The target is an integron-associated effector binding protein domain-containing protein from bacteria.

Target sequence: MEKEVYILASVRTNNFTDDALQDKIRAVWHTAREKNDGGMLYGIYHDYESDYRGDYTLSVATTSPISDDVIALPQATYTTYITSAPHIFDTWESIWQRESEGSINRAYTIDFERYLEDGRVEIFVAFK

Starting nanobody, numbered sequentially along the chain: EVQLVESGGGLVQAGGSLRLSCVASGITIENLRMAWYRQPPGNERDWVATIFRRLLLYADSVKGRFTVSRDNAKNTLYLQMNSLEPEDTATYYCWDFDRKIWGQGTLVTVSS

Modelled complex:
Amino acid sequence: MEKEVYILASVRTNNFTDDALQDKIRAVWHTAREKNDGGMLYGIYHDYESDYRGDYTLSVATTSPISDDVIALPQATYTTYITSAPHIFDTWESIWQRESEGSINRAYTIDFERYLEDGRVEIFVAFK
Amino acid sequence: EVQLVESGGGLVQAGGSLRLSCVASGITIENLRMAWYRQPPGNERDWVATIFRRLLLYADSVKGRFTVSRDNAKNTLYLQMNSLEPEDTATYYCWDFDRKIWGQGTLVTVSS
């Protein structure tokens, strides 16, 4: 796991109130993939307004040093979820459900997704 | 073809109640992330409420007065609107986040 990655594109949105959400997510990933030159891609969630219900920034980043916009991945306590691209949405839904029930206590610092070459996606969720 | 059809709008006195329905076809709405939005006359569309599995979120302006629910057997999303105010006057739309589908809308007019 890299200590720092290079941001290619960013977008501000809200998973529950922004009717442009899906267009924004598609566009930020499209822009990032067009810029990337073979590095491993990360989806980075940061600058949370509040909890999962609030606004946040998604930055798509690469391990390739092709951008001046560098972000450090915090050394924090993470719970790691293993999933795949078609199931990322279901995985986040499950996390939000458990959070809403009081079963987990998220830090809301920086959370991220690592997109592996074999098709797996590792989701790192920071806990208090 | 996926379609969302809203109904239940009409004219109501301030303080009254209405129940809006959004009937879905071509998809099963159980567990989907869906929302109600409203567009007041001459204004932009505003978020009202979102339901996702058991998660319910409401705009501050309607919290405590509006309730979203869904009936899986009827494949229908509901918006129960109580203690209506003239400011609630709008065309109400249901929205499916995954497929980015709007309904046709149903007009609610709240008179003083």

All structures and binding outcomes described here are computed predictions, and none comes from an experiment.

The first variant changes R to Q at position 33, in the binder's CDR1, and computed binding goes down sharply. The starting arginine donates a hydrogen bond to the backbone of target N15. With glutamine, the nanobody has no reliably predicted position on the target. Glutamine can also donate hydrogen bonds, so the missing property may be arginine's reach or its charge.

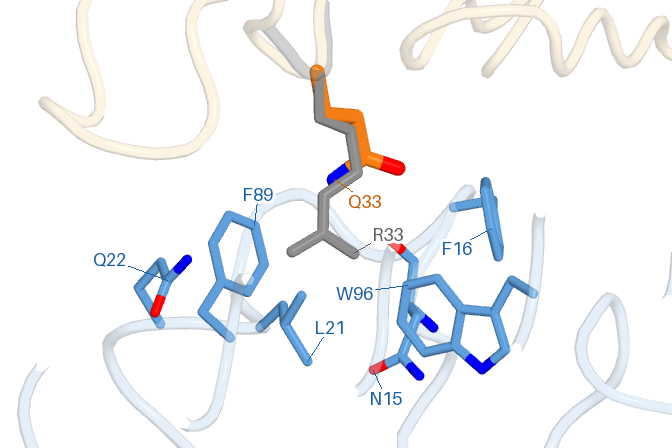
R to Q at position 33, laid onto the earlier pose near target N15 and F16, with the old side chain gray, the new one orange and target residues blue. Each close-up shows one of several predicted models, with close polar atoms joined by dashes; the description keeps to bonds found in a majority of the models.

Changing F to Y at position 97, in CDR3, sends computed binding far down. The phenylalanine rests against target F16 and L21, and the variant yields no dependable complex. Tyrosine adds only a hydroxyl, which suggests that this nonpolar patch has no room or no partner for a polar tip.

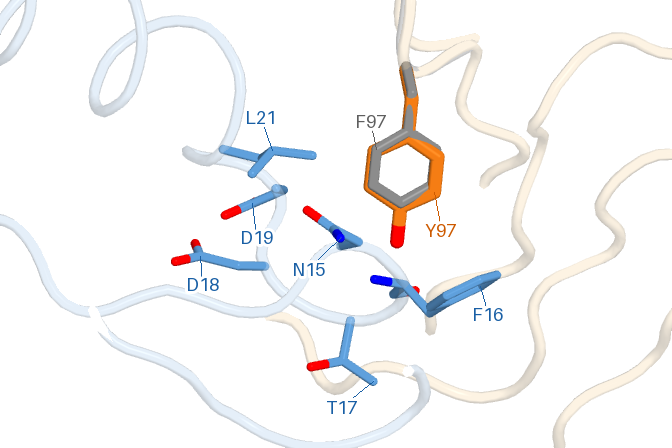
F to Y at position 97, laid onto the earlier pose beside target F16 and L21.

With F to W at position 52, in CDR2, computed binding goes down. The original ring lies against target F16, E93 and W96. A larger aromatic group is chemically plausible among such neighbors, but the variant's placement is uncertain, so its contacts cannot explain the loss in this sequence.

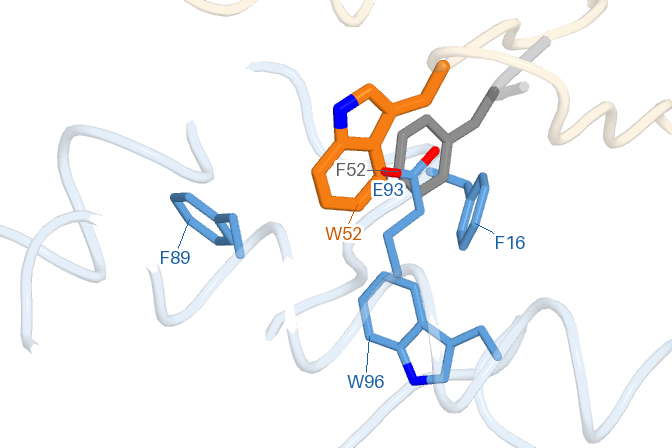
F to W at position 52, among target F16, E93 and W96.

The next variant pairs R to S at position 33 with R to Y at position 53, in CDR2. Computed binding drops steeply. Binder R33 supplies the hydrogen bond to target N15, while binder R53 forms a salt bridge with target E93. Removing both positive charges may spoil the match to this acidic area, but no clear complex emerges and the effects cannot be separated.

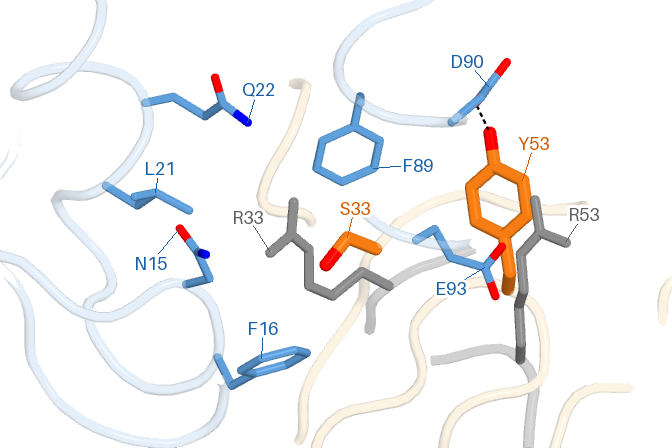
R to S at position 33 and R to Y at position 53, with target N15, F16 and E93.

Position 57, in CDR2, changes from L to F, and computed binding falls. Leucine touches target F16 and R53, whereas the phenylalanine variant cannot be placed with confidence. A compact, branched side chain may fit this surface better than a rigid ring.

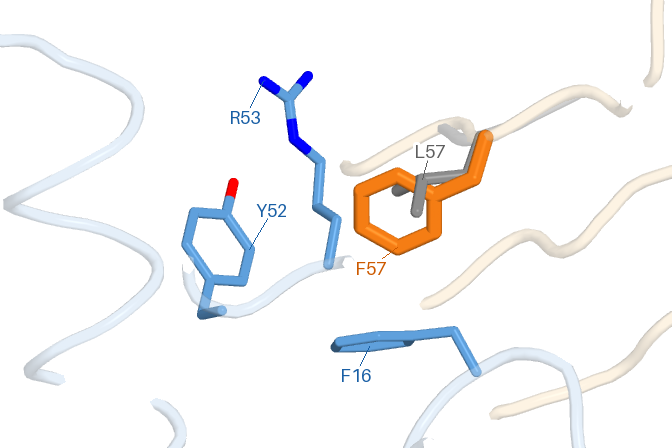
L to F at position 57, beside target F16, Y52 and R53.

Combining R to Y at position 33 with R to H at position 54, in CDR2, takes computed binding far down. Binder R54 only grazes target Q97 and E101, while binder R33 bonds to the target backbone. The variant has no trustworthy pose. The earlier glutamine result makes position 33 the likelier cause, although the histidine may contribute.

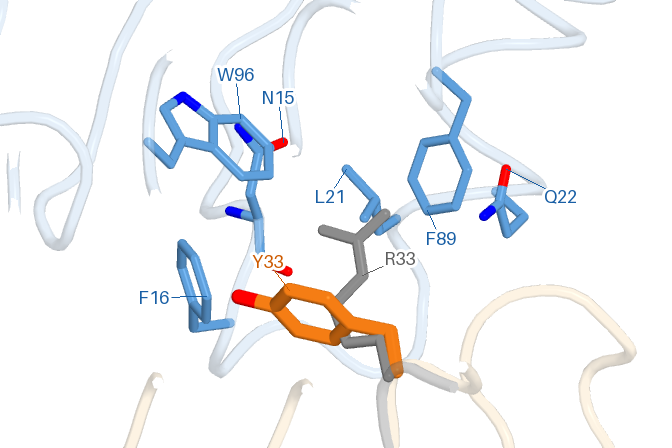
R to Y at position 33, laid onto the earlier pose near target N15, F16 and F89.

With K to R at position 100, in CDR3, computed binding goes up, and this variant replaces the starting design as the current lead. Like lysine, arginine lies against target Q22 and forms a salt bridge with target D23, close to the like charge of target R26. Elsewhere, the backbone of binder F97 gains a hydrogen bond to target Q22, binder R33 gains contact with target F16, and binder L55 trades target W96 for target R53. Since the salt bridge is present either way, the benefit may come from how the broader guanidinium group lets the surrounding loops settle.

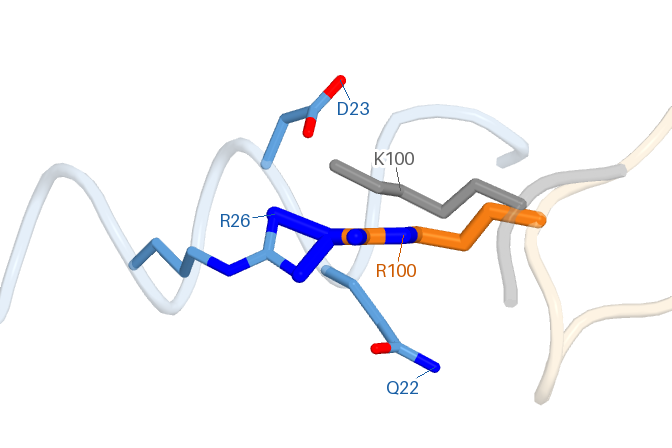
K to R at position 100, facing target Q22, D23 and R26.

On this background, R to S at position 33 and R to Q at position 100 together bring computed binding down sharply. In the current lead, binder R33 bonds to the backbone of target N15, lies against target F16 and F89, and pairs with target E93. Neutral replacements can preserve neither that salt bridge nor the one from binder R100 to target D23, which may be why no convincing complex is predicted.

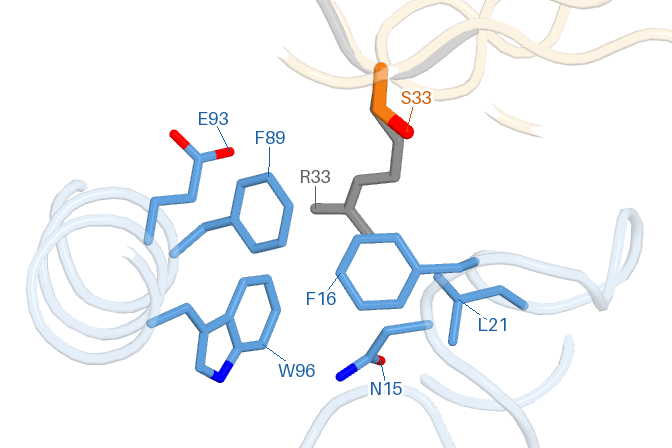
R to S at position 33, laid onto the earlier pose among target N15, F16, F89 and E93.

The change of F to Y at position 97 returns, now alongside binder R100, and computed binding again goes far down. Phenylalanine contacts target F16 through its ring and target Q22 through its backbone. Tyrosine offers the same backbone, yet the placement becomes unreliable, pointing once more to the hydroxyl.

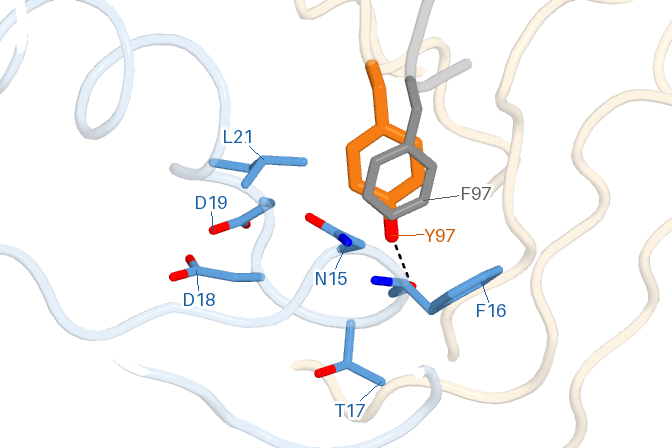
F to Y at position 97, with target F16, T17 and L21.

Changing L to W at position 57 lowers computed binding. Tryptophan keeps leucine's partners, target F16 and R53, and binder R53 gains contact with target E93. However, binder R33 loses its contact with target F16, and binder L55 loses its contact with target R53. The bulkier ring seems to disturb neighboring packing without finding a new partner of its own.

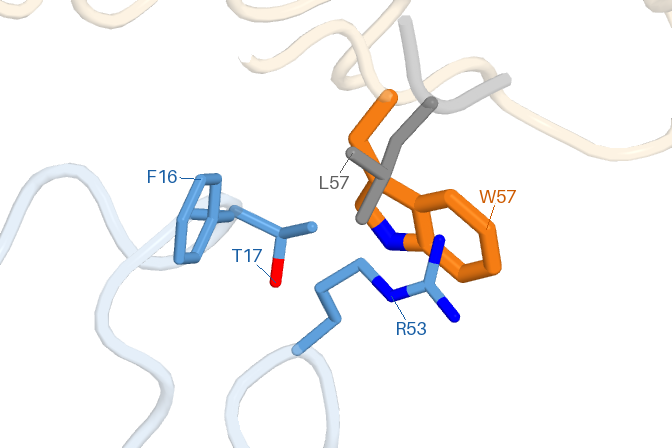
L to W at position 57, next to target F16, T17 and R53.

A variant with R to M at position 33 sees computed binding go down. The nanobody adopts a different pose, in which methionine meets target Y81 and I82 instead of N15, F16, F89 and E93. Methionine is long and flexible but lacks arginine's charge and hydrogen bond donors, so the polar tip probably helps specify where the binder sits.

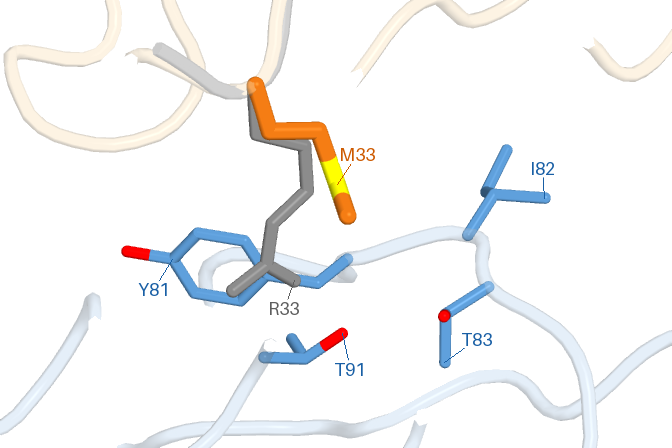
R to M at position 33, with the old binder laid onto the new pose near target Y81 and I82.

In CDR2, L to G at position 55 is combined with L to W at position 57, and computed binding falls a long way. Both leucines contact target F16 and R53, and binder L55 also reaches target Y52. The variant has no well-defined pose. Because the loss exceeds that from the tryptophan alone, glycine probably adds harm by removing packing or loosening the loop.

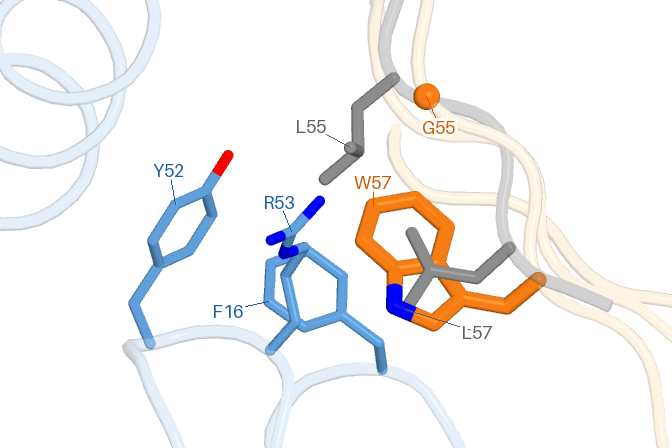
L to G at position 55 and L to W at position 57, beside target F16, Y52 and R53.

After a change of F to E at position 97, computed binding goes down steeply. The ring that meets target F16 is gone, and the prediction settles on no reliable arrangement. A carboxylate is likely a poor match for a nonpolar surface, especially with the acidic target residues D18 and D19 nearby.

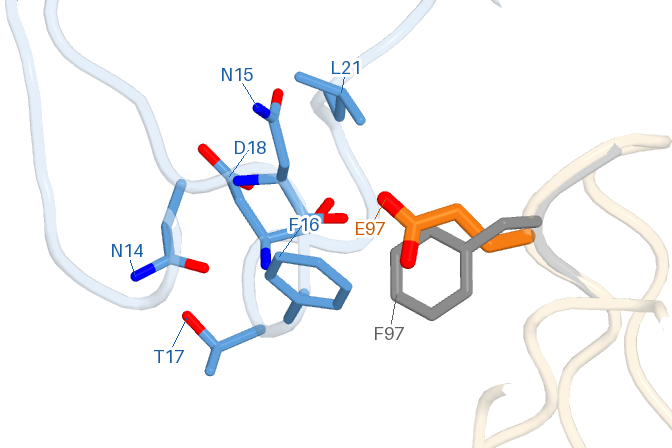
F to E at position 97, laid onto the earlier pose near target F16, D18 and L21.

At the same site, F to I at position 97 brings computed binding down. The pose shifts, and isoleucine touches target D19 in place of F16. Binder R33 moves from target F16 and F89 toward D18 and L21, while binder Y37 loses its hydrogen bond to the backbone of target T17. Hydrophobicity alone appears insufficient, and the flat phenyl ring may keep the interface in register.

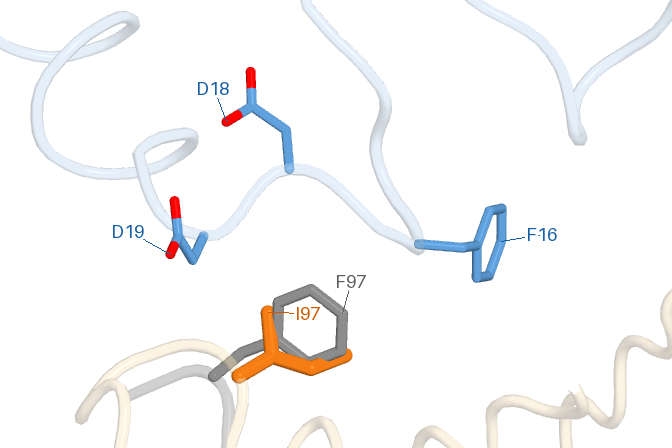
F to I at position 97, with the old binder laid onto the new pose by target F16, D18 and D19.

When L changes to Y at position 55, computed binding declines. Leucine sits against target F16, Y52 and R53. Tyrosine instead lies against target S100, hydrogen bonding to its backbone and side chain, and binder R53 gains a hydrogen bond to target Q97. These new bonds apparently do not repay the cost of leaving the original patch.

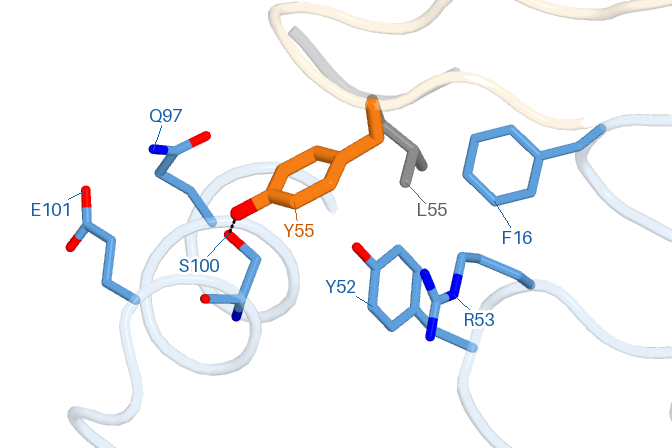
L to Y at position 55, with target F16, Y52, R53 and S100.

Another variant carries R to W at position 33 and R to K at position 53, and its computed binding is far lower. Binder R53 only brushes target E93 and Q97 in the current lead, and lysine preserves its charge. Losing the hydrogen bond and salt bridge of binder R33 is therefore the more plausible cause, though there is no credible pose to confirm it.

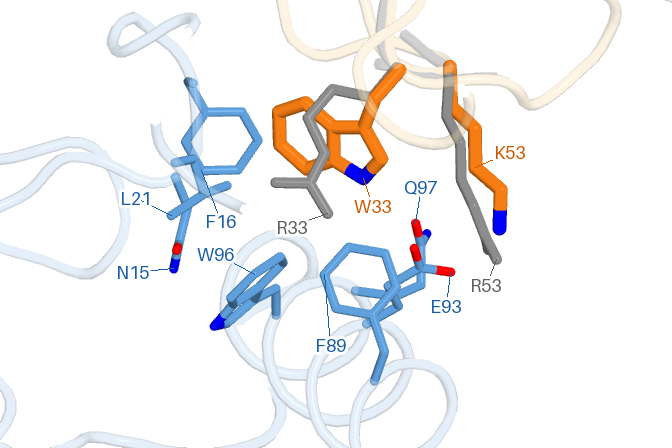
R to W at position 33 and R to K at position 53, laid onto the earlier pose near target N15, F16, E93 and Q97.

Pairing F to W at position 52 with D to K at position 98, in CDR3, sends computed binding up sharply. Both changes join R100 in the current lead. Tryptophan retains phenylalanine's contacts with target F16 and E93 and extends to target W96 and Q97. Binder R33 also gains contact with target W96, binder R53 hydrogen bonds to target Q97, and binder F97 reaches target T17.

At binder position 98, aspartate only skims target Q22 and F89, and lysine only skims target Q22, but reversing the charge may suit a generally acidic surface. The same tryptophan lowers computed binding when added alone to the starting design, so any benefit from its wider packing seems to depend on binder K98, R100 or both. Neither new change can take sole credit.

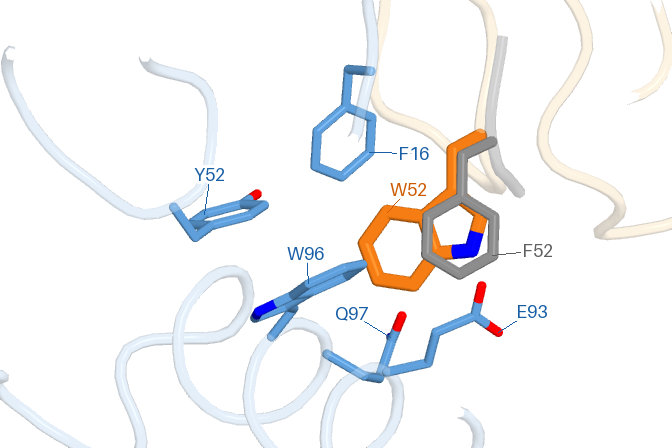
F to W at position 52, among target F16, E93, W96 and Q97.

With L to D at position 55, computed binding goes up, and the change is carried into the current lead. Aspartate gives up leucine's contact with target F16 but stays against target Y52 and R53, adding a hydrogen bond to the tyrosine and a salt bridge to the arginine. The likely advantage is that a short acidic side chain satisfies polar groups that leucine can only lean against.

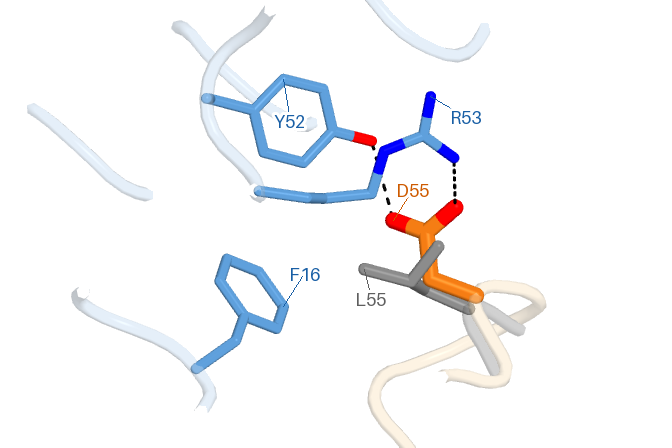
L to D at position 55, facing target F16, Y52 and R53.

Changing D to Y at position 55 together with L to P at position 57 drives computed binding far down. Tyrosine touches target F16 and R53 but forfeits aspartate's hydrogen bond and salt bridge. Proline makes no lasting contact where leucine meets those same target residues, and it may also strain the backbone. A new salt bridge from binder K98 to target D90 evidently cannot offset the combined losses.

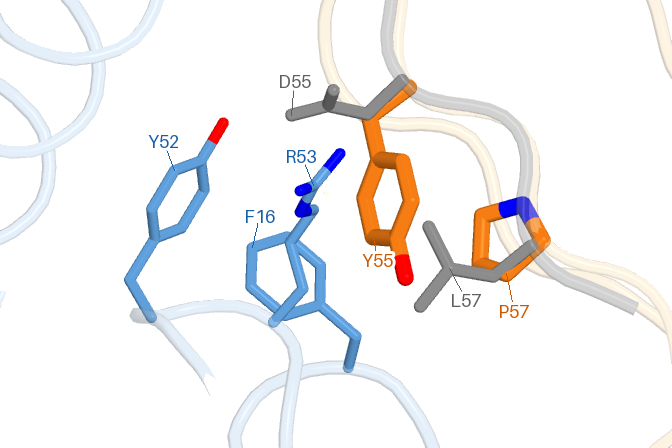
D to Y at position 55 and L to P at position 57, beside target F16, Y52 and R53.

The best design overall carries F to W at position 52, L to D at position 55, D to K at position 98 and K to R at position 100. Its computed binding is far above that of the starting nanobody, and its interface is predicted with confidence.

Final sequence: EVQLVESGGGLVQAGGSLRLSCVASGITIENLRMAWYRQPPGNERDWVATIWRRDLLYADSVKGRFTVSRDNAKNTLYLQMNSLEPEDTATYYCWDFKRRIWGQGTLVTVSS

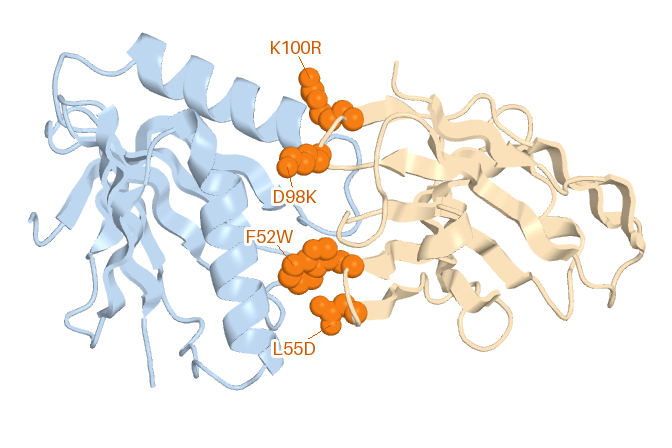
The whole final complex, with the target pale blue, the binder pale orange and the side chains that differ from the start as orange spheres.

The predictions favor a binder that surrounds target F16 and hydrogen bonds to the backbone of its loop. Binder R33 combines backbone recognition, packing and a salt bridge to target E93. Position 97 is best served by an unsubstituted phenyl ring, and position 57 by a compact leucine. Binder Y37, R45, W47, T50, W95 and W102 also engage this target loop, although no variant tests their importance.

Around that core, the predictions favor complementary charges: aspartate at binder position 55 for target Y52 and R53, and arginine at position 100 for target D23. Binder R53 pairs with target E101 in the final complex, but its contribution is never isolated. Tryptophan at position 52 is favored in the company of binder K98 and R100. The changes to avoid, on the computed evidence, are replacing binder R33, putting a polar, charged or branched side chain at 97, placing an aromatic ring or proline at 57, and using tyrosine or glycine at 55, with proline and glycine seen only in paired changes.